Mutating a minibinder against a Streptomyces MerR regulator

The starting design was a 66-residue helical minibinder, modelled with its first two helices against a MerR family transcriptional regulator from Streptomyces, or possibly just one domain of it. All structures and binding outcomes here were computed, and none was measured.

Target: MRIGDAAVAAGTTPRALRFYEERGLLPPPVRTASGQREYGAGEIARVRVIRDLLALGLTIEDLRGCADRLHLLEQDPPPRCGGGAPGAPVPGIVGDRLAALDAEIARLAALRANLARRAAGDGRCPPLSG

Starting binder: GEDDEEEDARRTREFDRLADRVRERARRGDPRAARVAREAERLFQARLEDDSYFELAMRLLRRFLQ

In silico complex, binder last:
């Protein structure tokens, strides 16, 4: 199918499809004799996987790191995102993202605690009446 | 159209030029660079739905590299 119909089938836009190709998340689609992009069921399934992962908060840059393994999520039944068995090719990127989020939460908590200590004990703020 | 496709390609090259510089600092272990690169990437993705996010992504990158 052509890019417009493929976008509808995948729940996205032609602009997004071209961007995914540019980023290497889709292999270059087959071209017609007139140079028009052709999309099959495999490409549409891959786009739906990409959209699902982006909706979970992953970035296209995260997905570029595992682009060759995205086809594994197109399986029937598809593996779960982030919850797969040890050694599953794609769940690692979700786990890595969760670990990065945990690290950022810890960093922000430390920042907040430091600020709270300064407000309570630094002596640079006006003292509370006591 | 083809003018829109060409404009998207130009914006992508523009974004990548700056983002690659920030990512290089992230690869050298700068955690602030890593956070900036991730947020800029998220904003650049969002431009697919709203073009105003392109300028936000570019501003974030330029400000970090300043």
């Amino acid at each position: 199918m052509r890019i417009g119909d493929a976008a509808v089938a995948a729940g996205t836009t032609p602009r997004a499809l071209r961007f995914y190709e540019e980023r290497g998340l889709l292999p270059p689609p087959v071209r017609t004799a007139s140079g028009q992009r052709e999309y099959g069921a495999g490409e549409i399934a891959r786009v739906r996987v990409i959209r699902d992962l982006l909706a979970l908060g992953l970035t296209i840059e995260d997905l570029r790191g595992c682009a060759d393994r995205l086809h594994l999520l197109e399986q029937d039944p598809p593996p779960r995102c982030g919850g797969g068995a040890p050694g599953a090719p794609v769940p690692g990127i979700v786990g890595d993202r969760l670990a990065a989020l945990d690290a950022e939460i810890a960093r922000l908590a430390a920042l907040r605690a430091n600020l709270a200590r300064r407000a309570a004990g630094d002596g640079r703020c006006p003292p509370l009446s006591g | 159209g083809e003018d829109d496709e060409e404009e998207d390609a130009r914006r992508t090259r523009e974004f990548d030029r700056l983002a690659d510089r920030v990512r290089e600092r992230a690869r050298r272990g700068d955690p602030r660079a890593a956070r900036v690169a991730r947020e800029a990437e998220r904003l650049f993705q969002a431009r697919l739905e709203d073009d105003s996010y392109f300028e936000l992504a570019m501003r974030l990158l330029r400000r970090f590299l300043q």

The binder's first helix offered acidic side chains to the target's Arg15, Arg23 and Arg37. Its second helix laid Phe44 and Leu48 against the target's Phe19 and ran past the target's Thr59, Ile60 and Glu61. Each step made one mutation in the parent, the best design up to that point.

The first step was E41D, in the second helix, where Glu41 lay against the target's Thr59 and the similarly charged Glu61. Predicted affinity increased, and this design became the parent. Asp41 still touched Glu61 but no longer Thr59. A shorter side chain may have fitted more comfortably, though the like charges remained close.

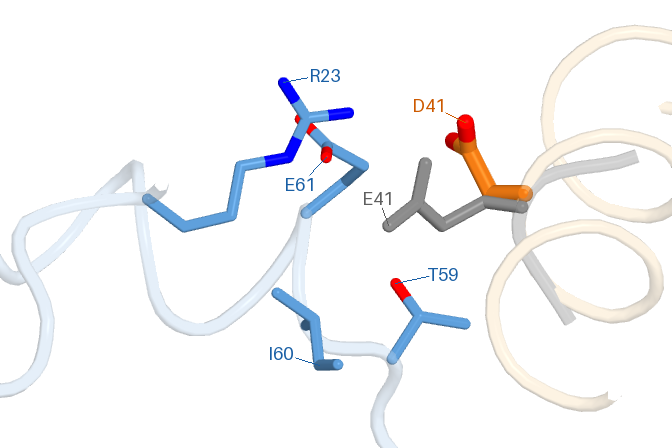
E41D near the target's Thr59, Ile60 and Glu61, with the old side chain gray, the new one orange and target residues blue. In every panel, a dashed line is a polar contact in that particular model; the discussion ignores those that don't recur across predictions.

F15Y added a hydroxyl to the binder's Phe15, a first-helix residue that only grazed the target's Arg23. Predicted binding held steady, so the parent stayed. Tyrosine was just as peripheral.

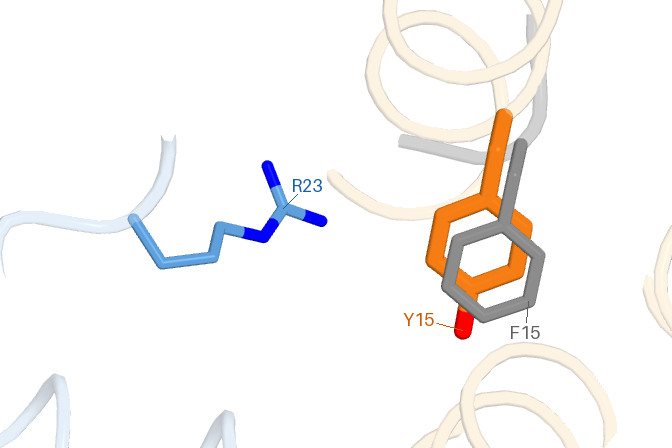
F15Y beside the target's Arg23.

E5Q neutralized Glu5, which rested on the target's Arg18 and formed a salt bridge with its Arg37. The model showed essentially no change in binding. Gln5 kept the Arg18 contact without the bridge, suggesting that this charge pair contributed little.

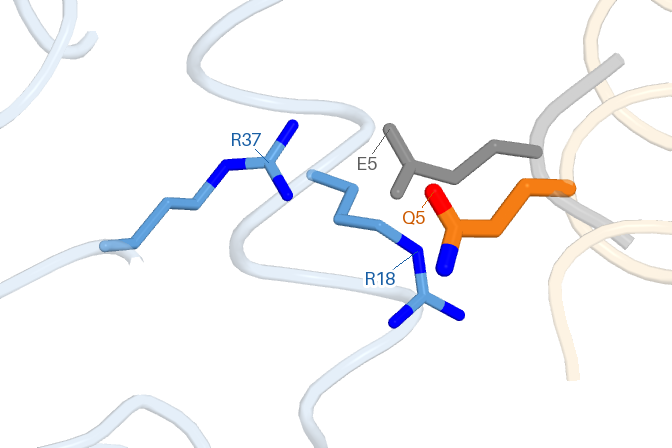
E5Q with the target's Arg18 and Arg37.

D16L replaced the first helix's Asp16, a salt-bridge partner of the target's Arg23. This was predicted to impair binding and was dropped. Leu16 lay against Arg23, and the binder's Thr12 picked up the target's Phe19 and Glu22, but this packing apparently could not replace the charge pair.

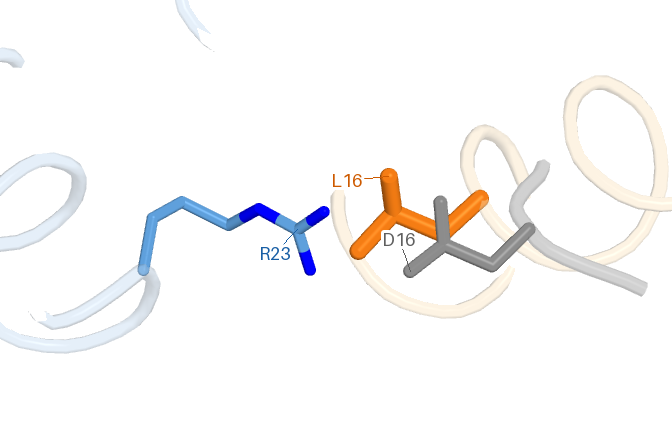
D16L next to the target's Arg23.

D8E lengthened Asp8, which both touched the target's Arg15 and paired with its charge. Predicted affinity stayed level, and the parent was kept. Glu8 gave up the packing but preserved the salt bridge, so either acid seemed adequate.

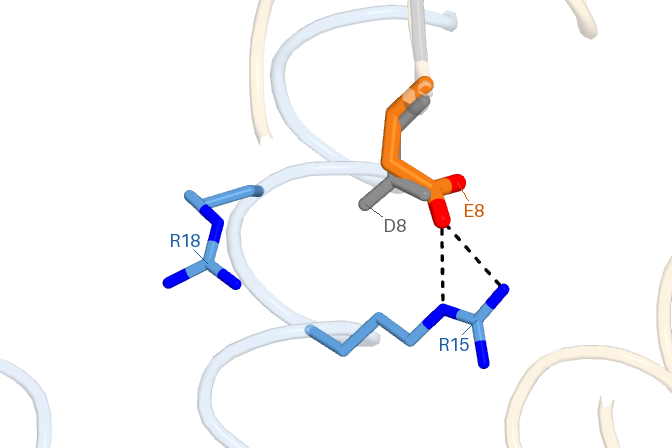
D8E with the target's Arg15 and Arg18.

L48M changed Leu48, nestled against the target's Arg15, Ala16 and Phe19. The mutant was predicted to bind worse and was set aside. Met48 reached the same residues, so the contacts alone gave no explanation. Perhaps the flexible chain filled the space less snugly than branched leucine.

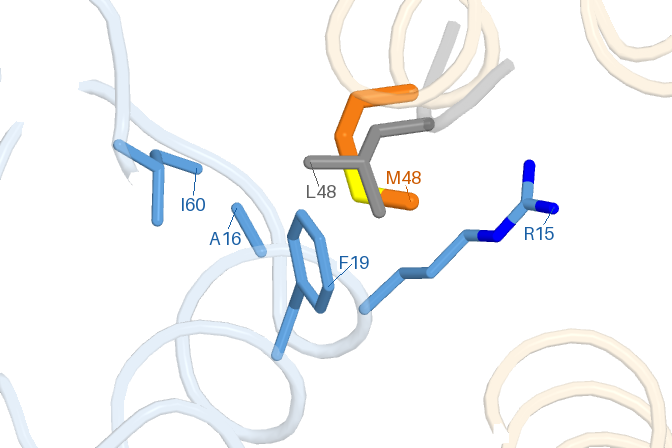
L48M among the target's Arg15, Ala16, Phe19 and Ile60.

Next came R47Y. The binder's Arg47 hydrogen-bonded through its backbone to the target's Arg15, while bringing a positive charge close to it. The mutation was predicted to improve binding and joined E41D in the parent. Tyr47 retained the backbone bond, added a side-chain hydrogen bond and packed against Arg15. Exchanging repulsion for a ring that can lie along an arginine probably helped. Elsewhere, the binder's Thr12 reached the target's Phe19, and its Arg38 and Gln45 reached Thr59.

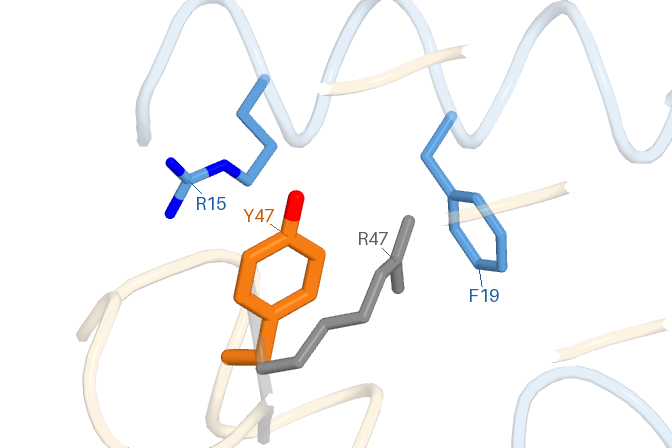
R47Y with the target's Arg15 and Phe19.

D41N removed the charge from Asp41, which in this parent touched the target's Thr59 and sat near Glu61. Predicted affinity decreased, and aspartate stayed. Asn41 merely brushed Glu61, and both it and the binder's Arg38 lost Thr59. Any relief from repulsion seemed to be outweighed by looser packing.

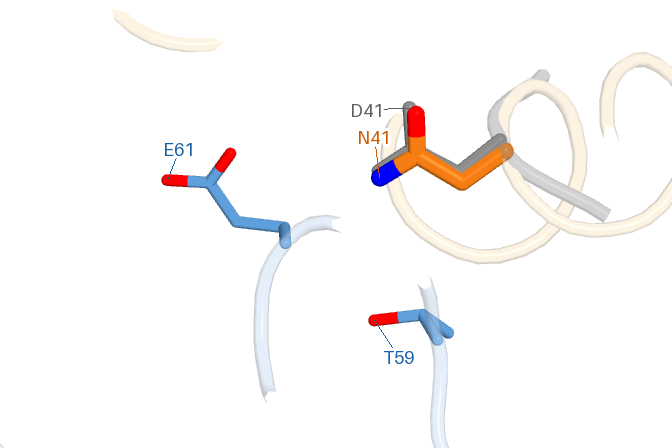
D41N beside the target's Thr59 and Glu61.

L48W returned to Leu48, which now also made a backbone hydrogen bond to the target's Thr13 alongside its contacts with Arg15, Ala16 and Phe19. This design was predicted to bind far worse and was discarded. Trp48 kept all those partners, so no missing contact at this position explained the drop. Together with methionine, it suggested a site sensitive to shape, where a bulky ring fitted poorly.

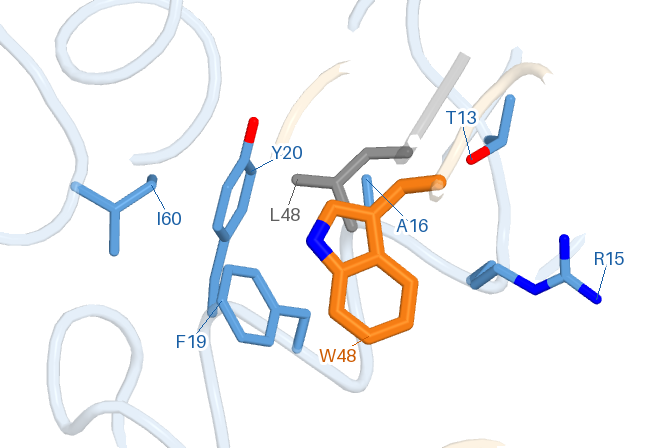
L48W among the target's Thr13, Arg15, Ala16, Phe19, Tyr20 and Ile60.

D20R reversed the charge of the binder's Asp20, which had no consistent contact with the target. Predicted binding was much the same, and the parent stood. Arg20 found no lasting partner either.

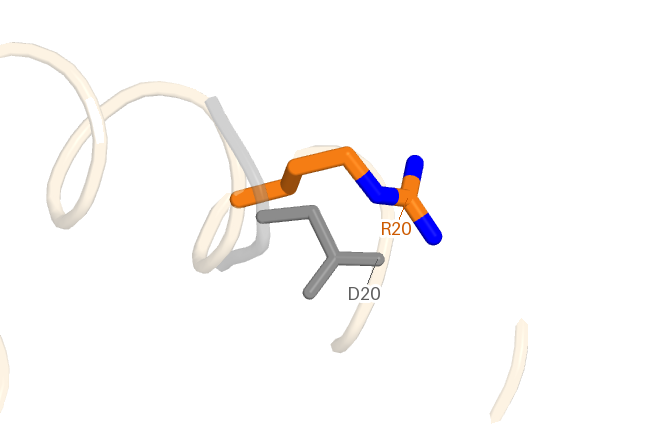
D20R, with no target residue close enough to draw.

D51E, in the third helix, extended Asp51, another salt-bridge partner of the target's Arg15. It made no real difference to predicted affinity and was not adopted. Glu51 held the same bridge, suggesting room for either length.

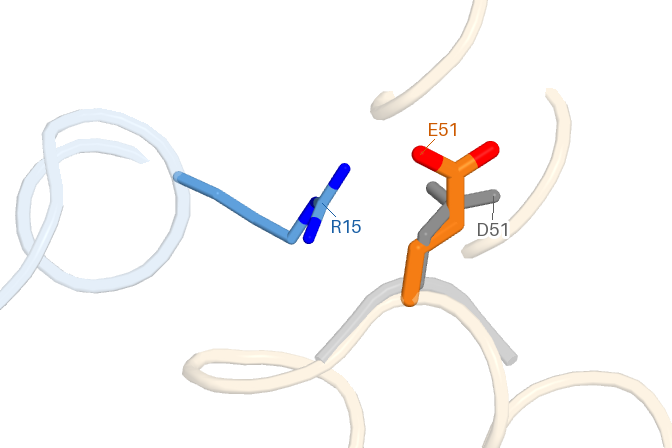
D51E with the target's Arg15.

Y47K swapped out Tyr47, with its packing and hydrogen bonds to the target's Arg15. Predicted affinity fell sharply, so tyrosine remained. Lys47 kept only the backbone bond and put a positive charge beside Arg15 again, while the binder's Asp8 lost its packing there and its bridge to Arg18. Lost contacts and renewed repulsion could both have contributed.

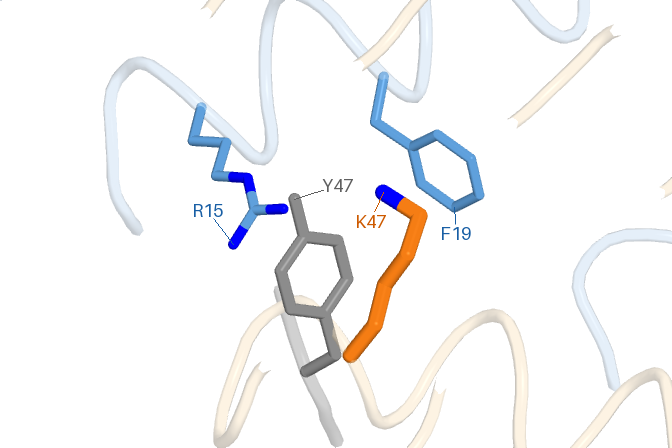
Y47K near the target's Arg15 and Phe19.

Y47M placed an uncharged chain where the same tyrosine had lain against Arg15. It was predicted to impair binding greatly and was rejected. Met47 also kept only the backbone bond. Nearby, the binder's Leu48 lost its bond to the target's Thr13, and Glu49 lost its links to the target's Thr12 and Arg51. Avoiding positive charge was apparently insufficient, pointing to tyrosine's ring, hydroxyl or both.

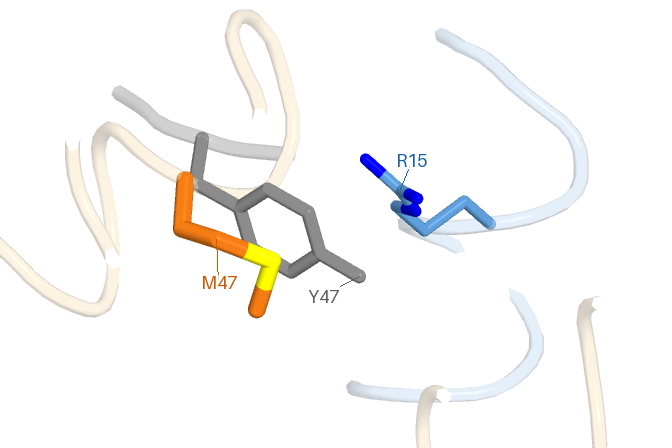
Y47M beside the target's Arg15.

D3E altered Asp3, near the binder's N terminus and without a stable partner on the target. The prediction for binding barely moved, leaving the parent in place. Glu3 likewise stayed out of the interface.

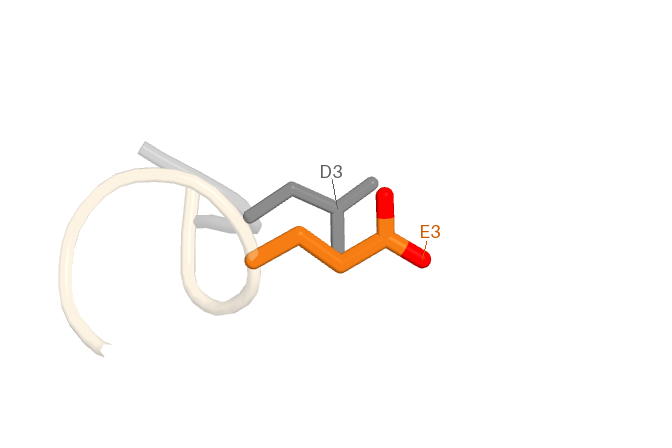
D3E, with no target residue within drawing range.

D41V put a branched, nonpolar residue in place of Asp41, next to the target's Thr59 and Glu61. The model predicted worse binding, and the mutation was dropped. Val41 made no sustained contact, and the binder's Arg38 lost Thr59 and its salt bridge to Asp62. Both neutral replacements had thus disturbed Arg38, so aspartate may have helped position that neighbor.

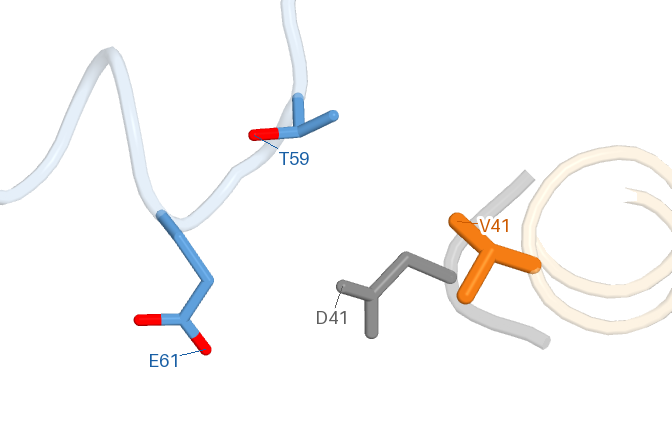
D41V with the target's Thr59 and Glu61.

R38E reversed the charge of Arg38 itself, which touched the target's Thr59, bridged to Asp62 and lay against the positively charged Arg97. Predicted affinity was about unchanged, and arginine was kept. Glu38 bridged to Arg97 instead, and the binder's Arg42 took up contact with Thr59. With both charges on offer, one pairing seemed to substitute for the other.

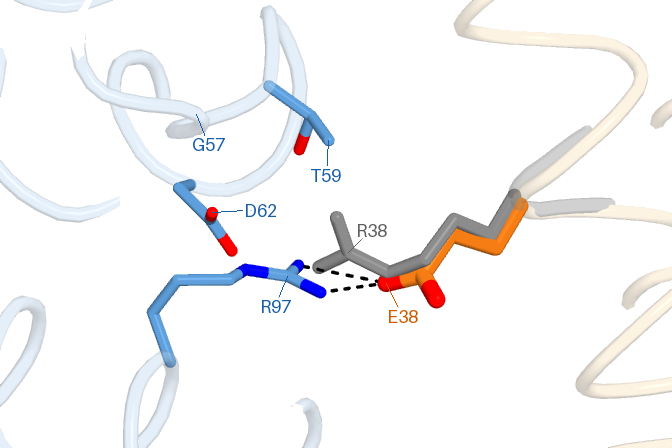
R38E among the target's Gly57, Thr59, Asp62 and Arg97.

D4S removed the charge of the binder's Asp4, which made no regular contact with the target. The mutant was predicted to bind about as well as the parent, which was retained. Ser4 also had no steady partner.

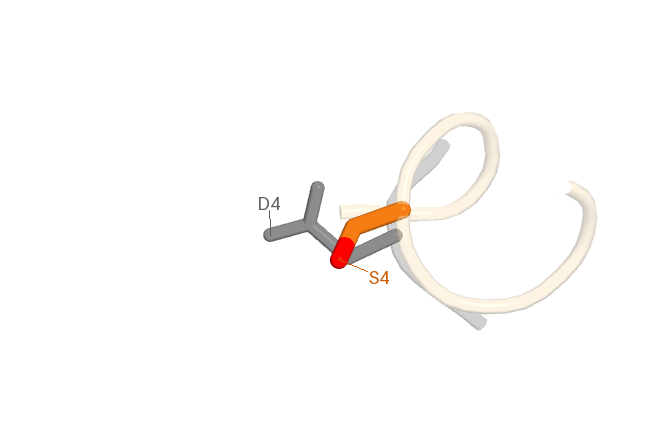
D4S, with no target residue near enough to show.

The best design overall carried E41D and R47Y. It was predicted to bind far better than the starting design, with a confidently modelled interface.

Final binder: GEDDEEEDARRTREFDRLADRVRERARRGDPRAARVAREADRLFQAYLEDDSYFELAMRLLRRFLQ

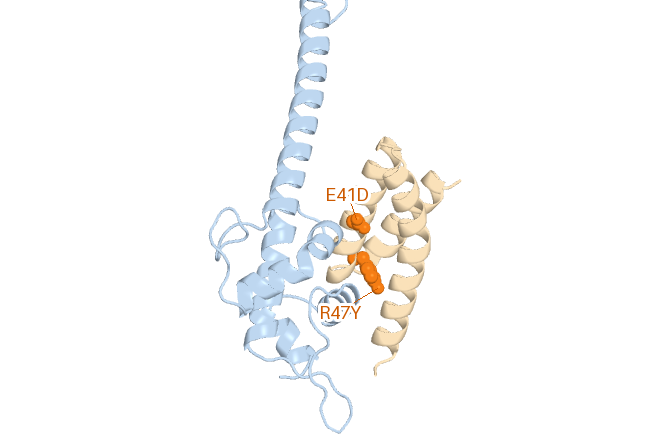
The final complex, with the target pale blue, the binder pale orange and the side chains changed from the start as orange spheres.

The predictions favored a binder built around the target's Arg15 and Phe19. Binder position 47 did best with tyrosine, packing and hydrogen-bonding against Arg15, rather than arginine, lysine or methionine. Position 48 preferred leucine against Arg15, Ala16 and Phe19, with methionine worse and tryptophan far worse. The binder's Phe44 and Gln45 also met Phe19 and Ile60, respectively, but were never varied.

Around that core, the predictions favored aspartate over leucine at binder position 16, facing the target's Arg23, and accepted either acid at 8 and 51, facing Arg15. Position 41 did best with aspartate despite the nearby Glu61, outperforming glutamate, asparagine and valine. Position 38 accepted either charge, and the mutations tried at 3, 4, 5, 15 and 20 mattered little. The main things to avoid, by these predictions, were losing the tyrosine against Arg15, adding bulk at 48 and giving up the salt bridge to the target's Arg23.